Biochemist: The surface this nanobody covers is a patch of helices and neighbouring loops on a bacterial methylated-DNA--[protein]-cysteine S-methyltransferase.

The target sequence is MKTDTQALTFQQKIYWLVKQIPVGRVATYGQIAALCGWPRHARYVGYALYQVAPNSDIPWHRVVNAQGKISYAPQRQGTDELQRWRLEAEGIIFEAGDRINLRRYQWQPSVIVDELLIATETSAVG

The starting binder is EVQLLESGGGEVQPGGSLRLSCAASGFTFDDYLMSWYRQAPGKQREWVSTILDEGNNLYAESVKGRFTISRDNAKNTLYLQMSSLRAEDTAVYYCAAEGFSGDDDDDGPDSAPDYWGQGTLVTVKP

Here is the predicted structure of the unmutated complex.
């Protein structure tokens, strides 16, 4: 039942979208923000993901910055190292400089996901 | 020009309450994403809360359930209602605004808001 996405808050939309990222793929903060209808507000995707408990079923570790790098924040207390470990366990290879090749690993969401989120965001604005 | 002016800071006992205000000029809230940040002595500035359309609000884990962000569009003013204050909440509190820019940087939490106020000091007595 896909009508539930029309009632979601922006924070819940972020979490729902991140759950759709397949094992072995990554998304950027900006990609998630744009899919939620808030391009240029990628930092708030990051803040929402910082609220996720490390043992949550939300795969927060699959979101990286536009350079293919893990973002660091002191309040994470080593979850940035956990993020790398989980990505490597999923088969992602970090290049020199701790960079992920986004051409190889960036998630390309289905047309259905894009259409549902665009329609939900248009309805919420309209 | 965009200007942000915070007020409402002061000294308060533990468990007390304060309401901060941020008067904005030079833009309307419809075109910008408004947030509160804080900086404790000797620490990096940290995100506190972001107001989104129709009350979709984000909060840092450390303040969730104790702080409430709101706005008054007629007065072009952002508010932060702080309750159950703790010594750890002692900081200079900043209002920040993020609008559209010509830069396509989507670094997520590694980026900074476009505009900042001068800050208002909140001191929670030990």

How do they meet?

Structural biologist: Every structure and binding outcome here is computed, with nothing measured experimentally. Numbering is sequential, without an antibody scheme. The binder's CDR1 and CDR2 rest against target Tyr44, and its framework meets target Tyr47 and Gln51. CDR3 reaches from target Arg43 to the loop around Asn65 and Ser71.

Biochemist: With that as the baseline, do the binder mutations N56L and P113D push affinity up or down?

Structural biologist: Neither, by prediction, so the baseline stays. In CDR2, Asn56 only grazes target Thr9 and Phe10, while Leu56 lies against Phe10, Trp38 and Tyr44. That extra hydrophobic contact brings no evident gain. CDR3 position 113 makes no lasting contact either way.

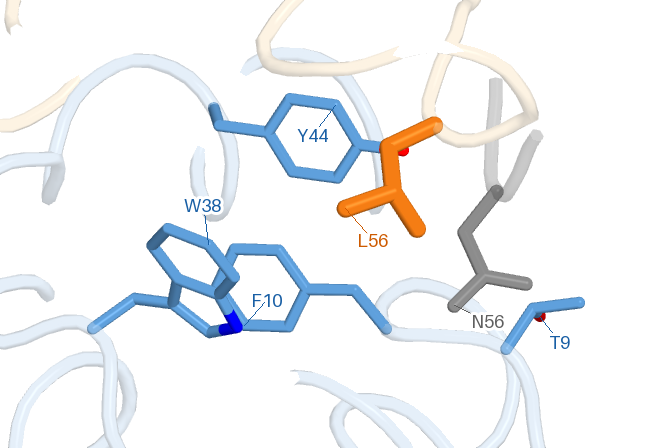
N56L is shown with the old side chain gray, the new one orange, and target Thr9, Phe10, Trp38 and Tyr44 blue. The close-ups each come from a single predicted structure, whose polar contacts are dashed; the text follows the consensus of the predictions, so the two can differ.

Biochemist: Do D106A and P113E reduce the binder's hold?

Structural biologist: Yes, the predicted hold is reduced. In CDR3, Asp106 sits against target Gly30 and Ala66, while Pro113 has no regular partner. The variant cannot be placed reliably, so its contacts offer no explanation.

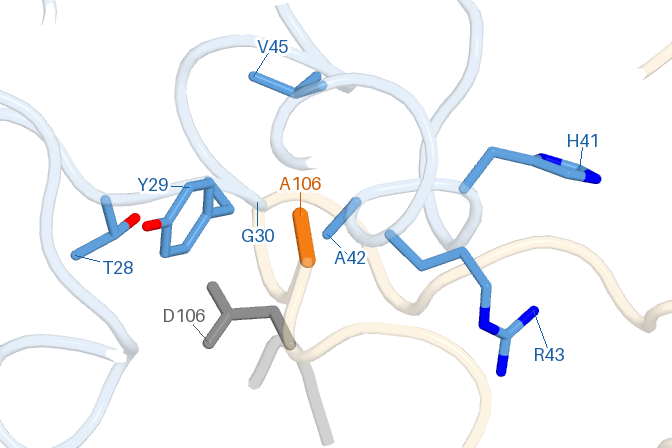
D106A is overlaid on the baseline pose near target Tyr29, Gly30 and Arg43.

Biochemist: Is it correct that the L58H, G108Y variant outperforms the baseline?

Structural biologist: No, it is predicted to underperform. CDR2 Leu58 contacts target Gln11, and CDR3 Gly108 skims target Tyr29, Ala42 and Arg43. The variant's binding geometry is uncertain, and either mutation could be responsible.

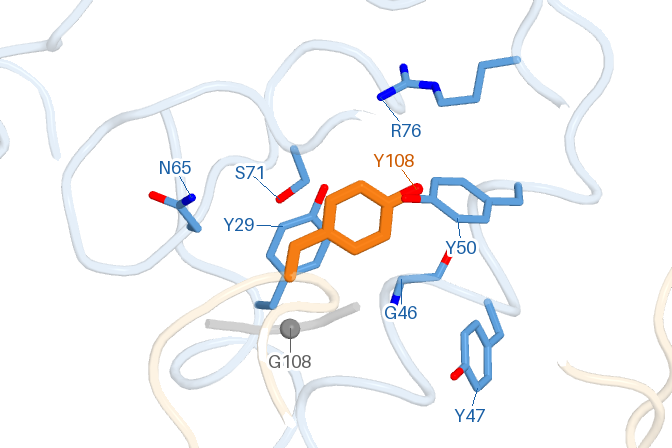
G108Y is overlaid on the baseline pose among target Tyr29, Tyr47 and Tyr50.

Biochemist: Which way do G108L and P109K move affinity?

Structural biologist: Down, in the prediction. CDR3 Pro109 nestles among target Tyr29, Gly46, Tyr47, Tyr50 and Ser71. A flexible, charged lysine may suit that aromatic patch poorly, but no dependable pose emerges, and its effect cannot be separated from G108L.

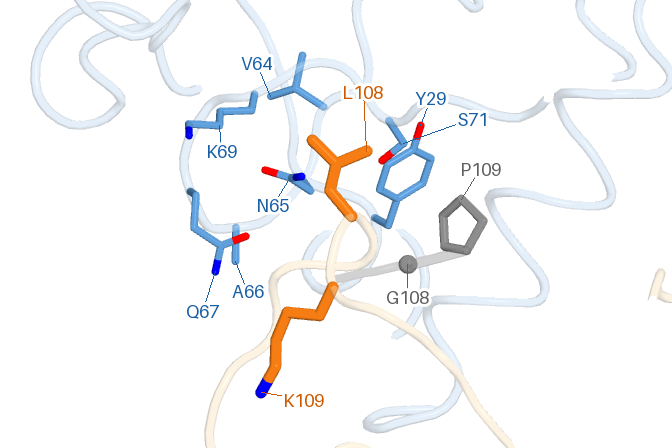
P109K and G108L are overlaid on the baseline pose near target Tyr29, Asn65 and Ser71.

Biochemist: Do G55D and N56D loosen the hold?

Structural biologist: No, the predicted hold becomes far firmer, and this variant becomes the baseline. Where Asn56 hardly reached the target, Asp56 contacts Thr9, Phe10 and Tyr44, hydrogen bonding to Tyr44 and the backbone of Phe10 and Gln11. Binder Asn57 and Tyr59 add hydrogen bonds too. A carboxylate plausibly suits the exposed amides where a helix begins. Asp55 merely brushes target Thr9, where glycine had no stable contact, but it may still contribute.

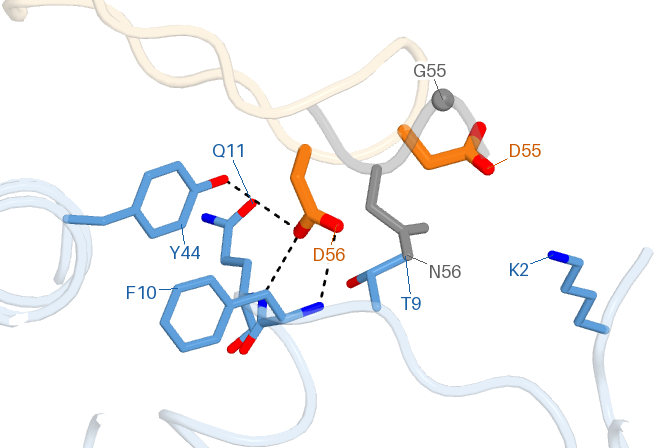
N56D and G55D appear beside target Thr9, Phe10, Gln11 and Tyr44.

Biochemist: Does the L33E, G108W variant outperform this baseline?

Structural biologist: No, its modelled binding is weaker. Trp108 gains contacts that glycine lacked, including target Gly46, Tyr47 and Tyr50. In CDR1, Glu33 hydrogen bonds to target His41 and Tyr44, which leucine simply leaned on. However, the binder shifts, and its Asp56 and Asn57 lose their hydrogen bonds to target Tyr44, which may outweigh the gains.

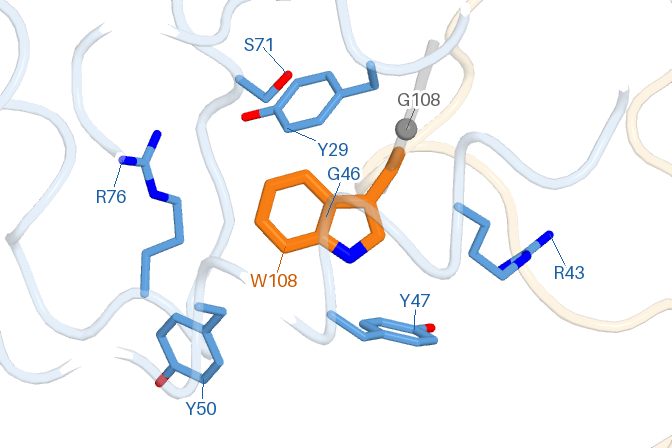
G108W appears among target Tyr29, Arg43, Tyr47 and Tyr50.

Biochemist: Do D56L and P109Y raise or lower affinity?

Structural biologist: They lower predicted affinity. Leu56 touches target Tyr44 and Ala48 but makes none of aspartate's hydrogen bonds. Tyr109 keeps proline's contacts with target Gly46 and Tyr50 but loses Tyr29. The binder also moves, breaking the bond from its Tyr37 to target Tyr47.

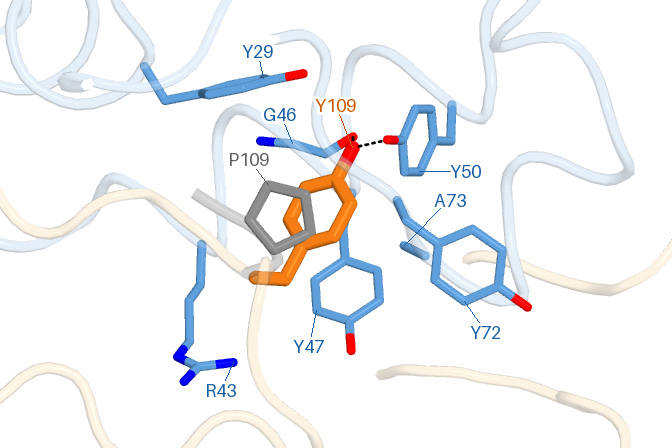
P109Y appears with target Tyr29, Gly46 and Tyr50.

Biochemist: Do N57P and S111T weaken the hold?

Structural biologist: No, the computed hold is about the same, and neither is kept. CDR2 Pro57 gives up asparagine's backbone hydrogen bond to target Tyr44, while CDR3 Thr111 retains one of serine's two bonds to target Arg43. New contacts from binder Leu52 to target His41 and Tyr44 may compensate.

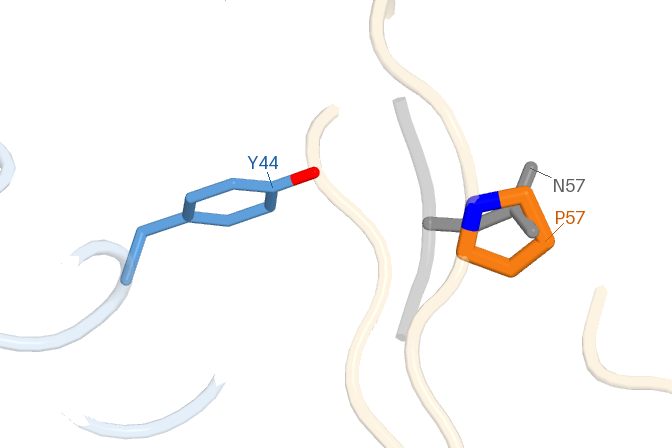
N57P appears beside target Tyr44.

Biochemist: Is the L58Y, G108Y variant better than the baseline?

Structural biologist: No, it is predicted to be far worse. Binder Leu58 now fits among target Gln11, Tyr44, Tyr47, Ala48 and Gln51, where tyrosine might be crowded. That is tentative, since Gly108 also changes and the variant has no trustworthy pose.

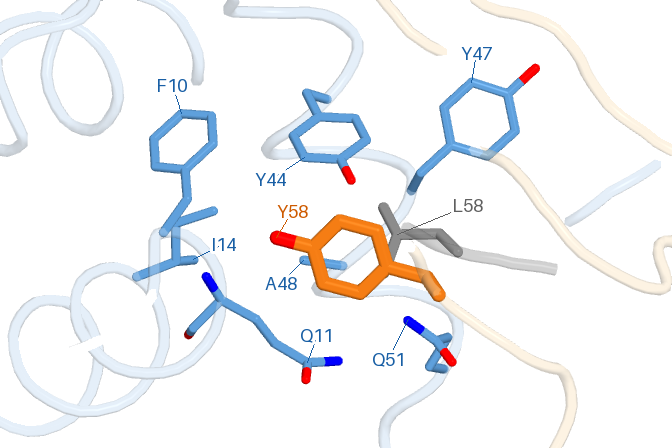
L58Y appears among target Gln11, Tyr44, Tyr47, Ala48 and Gln51.

Biochemist: Do D104T and D106N send affinity up or down?

Structural biologist: Neither direction, the prediction suggests, so the baseline stands. In CDR3, Thr104 loses aspartate's contact with target Pro39. Asn106 hydrogen bonds to that proline's backbone, whereas Asp106 only skimmed target Ala42 and Ala66. The changes may offset each other.

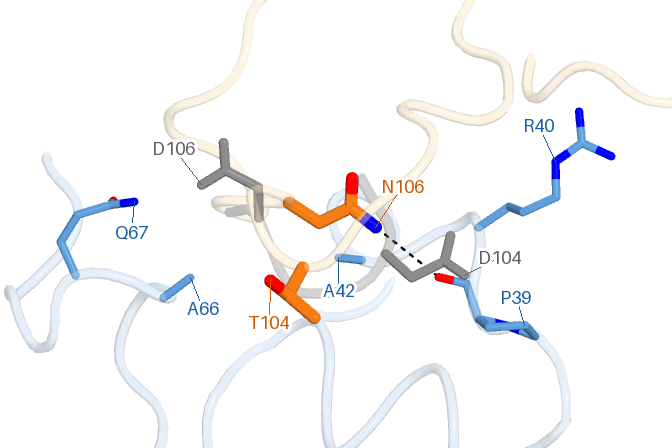
D106N and D104T appear near target Pro39, Ala42 and Ala66.

Biochemist: Do G108F and A112N reduce the hold?

Structural biologist: No, the modelled hold is firmer, and both enter the baseline. Where glycine offered little, Phe108 lies against target Tyr29, Arg43, Gly46, Tyr47 and Tyr50, with a backbone hydrogen bond to Ser71. It takes over some contacts from binder Pro109. CDR3 Asn112 keeps alanine's backbone bond to target Arg43. Aromatic packing seems the likelier cause, though the mutations are not tested separately.

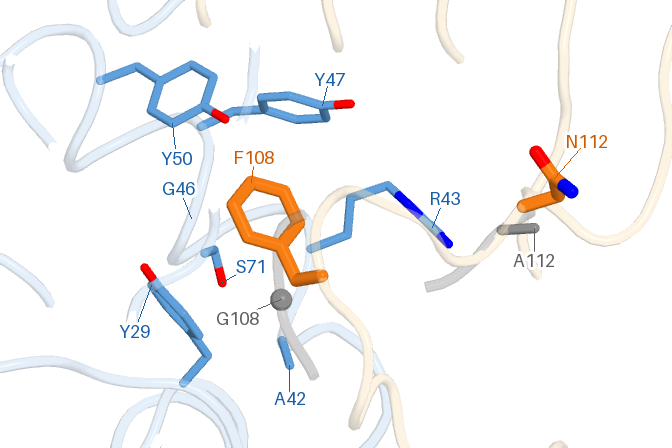
G108F and A112N appear with target Tyr29, Arg43, Tyr47 and Tyr50.

Biochemist: Is it correct that L52Y with D107L outperforms that baseline?

Structural biologist: No, it is expected to bind less well. CDR2 Tyr52 keeps leucine's contacts with target Phe10 and Trp38 and adds His41 and Tyr44. CDR3 Leu107 meets target Tyr29 and Arg43, whereas aspartate grazed Gln67. These added contacts don't explain the decline.

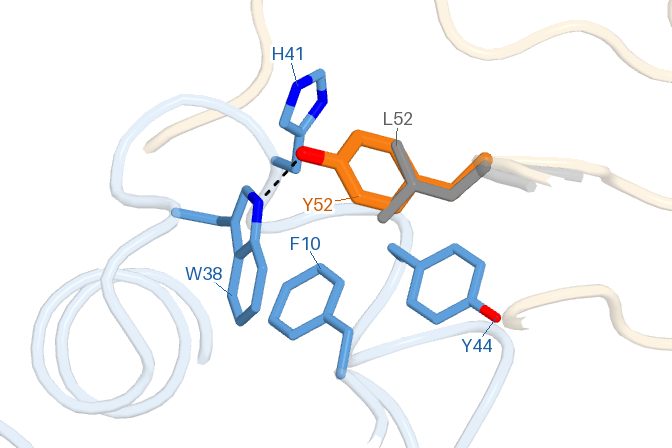
L52Y appears among target Phe10, Trp38, His41 and Tyr44.

Biochemist: Where do E98Q and F100S take affinity?

Structural biologist: Predicted affinity stays about level, so neither CDR3 mutation is kept. Gln98 trades glutamate's salt bridge with target Arg43 for packing there and a hydrogen bond to Tyr47. Ser100 contacts target Arg40, where phenylalanine met His41. The new contacts may balance the losses.

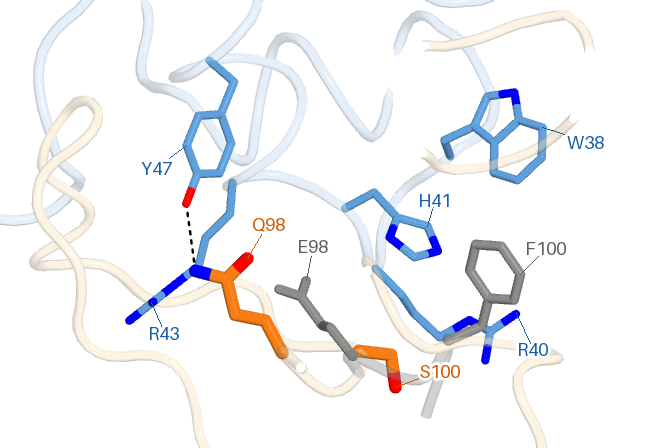
E98Q and F100S appear with target Arg40, His41, Arg43 and Tyr47.

Biochemist: Do D56W and F100N weaken the binder's grip?

Structural biologist: Yes, the predicted grip is far weaker. Trp56 presses against target Phe10, Gln11, Tyr44 and Ala48 without aspartate's hydrogen bonds, and Asn100 retains little of phenylalanine's contact with target His41. The binder shifts, perhaps to accommodate the bulky indole, and its Tyr37 and Asn57 lose hydrogen bonds.

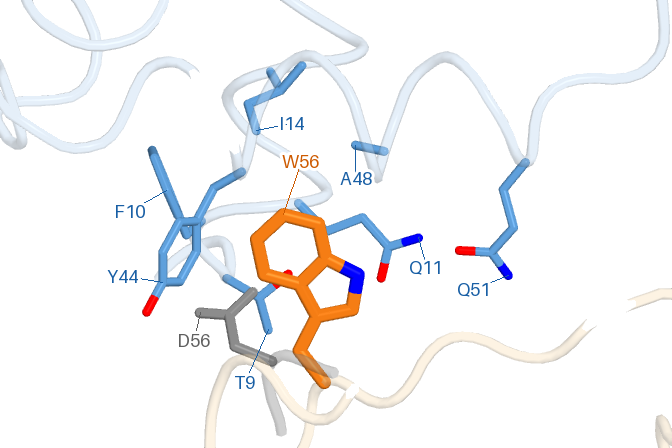
D56W appears beside target Phe10, Gln11, Tyr44 and Ala48.

Biochemist: Does the D56N, D107Y variant outperform the baseline?

Structural biologist: Yes, it is predicted to bind better and becomes the baseline. Tyr107 rests on target Tyr29, Ala42 and Arg43, replacing aspartate's faint contact with Gln67. Asn56 keeps only the hydrogen bond to the target's Phe10 backbone. The pose shifts, and binder Ser101 gains bonds to the backbone of target Ala42. The CDR3 gains may outweigh the CDR2 losses, but neither mutation can take sole credit.

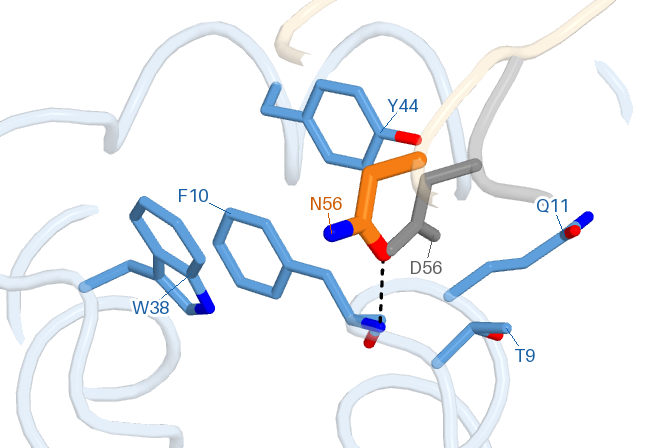
D56N appears beside target Thr9, Phe10, Gln11 and Tyr44.

Biochemist: Do D53P and S101A push affinity up or down?

Structural biologist: Far down, by prediction. CDR3 Ser101 hydrogen bonds along the target backbone from Arg40 to Arg43, and alanine lacks its hydroxyl. Asp53 scarcely meets target Trp38, but proline could distort CDR2. Both explanations are inferences, as the variant has no reliable placement.

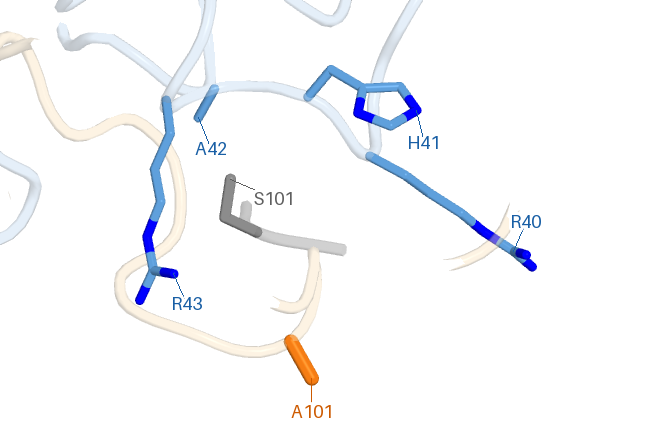
S101A is overlaid on the baseline pose beside target Arg40, His41, Ala42 and Arg43.

Biochemist: Which design ranks highest overall?

Structural biologist: The one carrying G55D, D107Y, G108F and A112N, with position 56 back at asparagine. It is predicted to bind far better than the start, and its interface is modelled with confidence.

Its sequence is EVQLLESGGGEVQPGGSLRLSCAASGFTFDDYLMSWYRQAPGKQREWVSTILDEDNNLYAESVKGRFTISRDNAKNTLYLQMSSLRAEDTAVYYCAAEGFSGDDDDYFPDSNPDYWGQGTLVTVKP

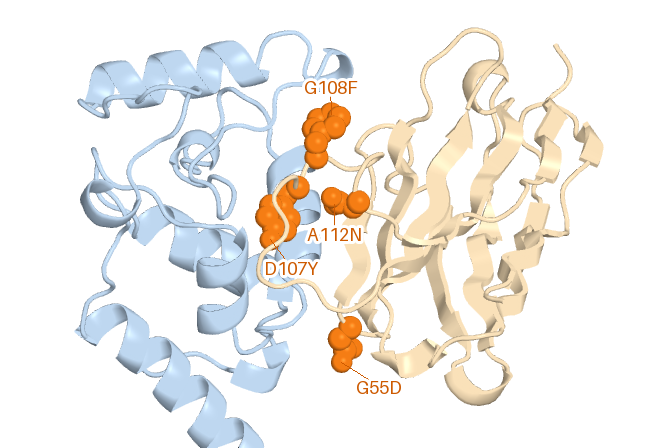
The final complex shows the target pale blue and the binder pale orange, with side chains that differ from the start as orange spheres.

Biochemist: What does this target want from a binder?

Structural biologist: The predictions favor hydrophobic cover for target Tyr44 and Tyr47 and their surroundings, supplied by binder Leu33, Trp47, Leu52 and Leu58, with a hydrogen bond from Tyr37. Target Arg43 pairs with acidic binder residues Glu98, Asp104 and Asp114, although variants neutralizing either of the first two rank level with their baselines.

In CDR3, they favor Ser101 against the target backbone, Tyr107 beside target Tyr29, and Phe108 and Pro109 against target Tyr50. In CDR2, the leading designs have a small polar residue, aspartate or asparagine, at 56.

They disfavor the variants with tryptophan at binder position 56, histidine or tyrosine at 58, or replacements for Ser101 or Pro109. At 108, leucine, tyrosine and tryptophan appear only in weaker variants, so bulk alone seems insufficient. All these mutations come in pairs, which leaves individual blame uncertain, but the predictions tend to favor added packing that preserves or replaces the hydrogen bonds around it.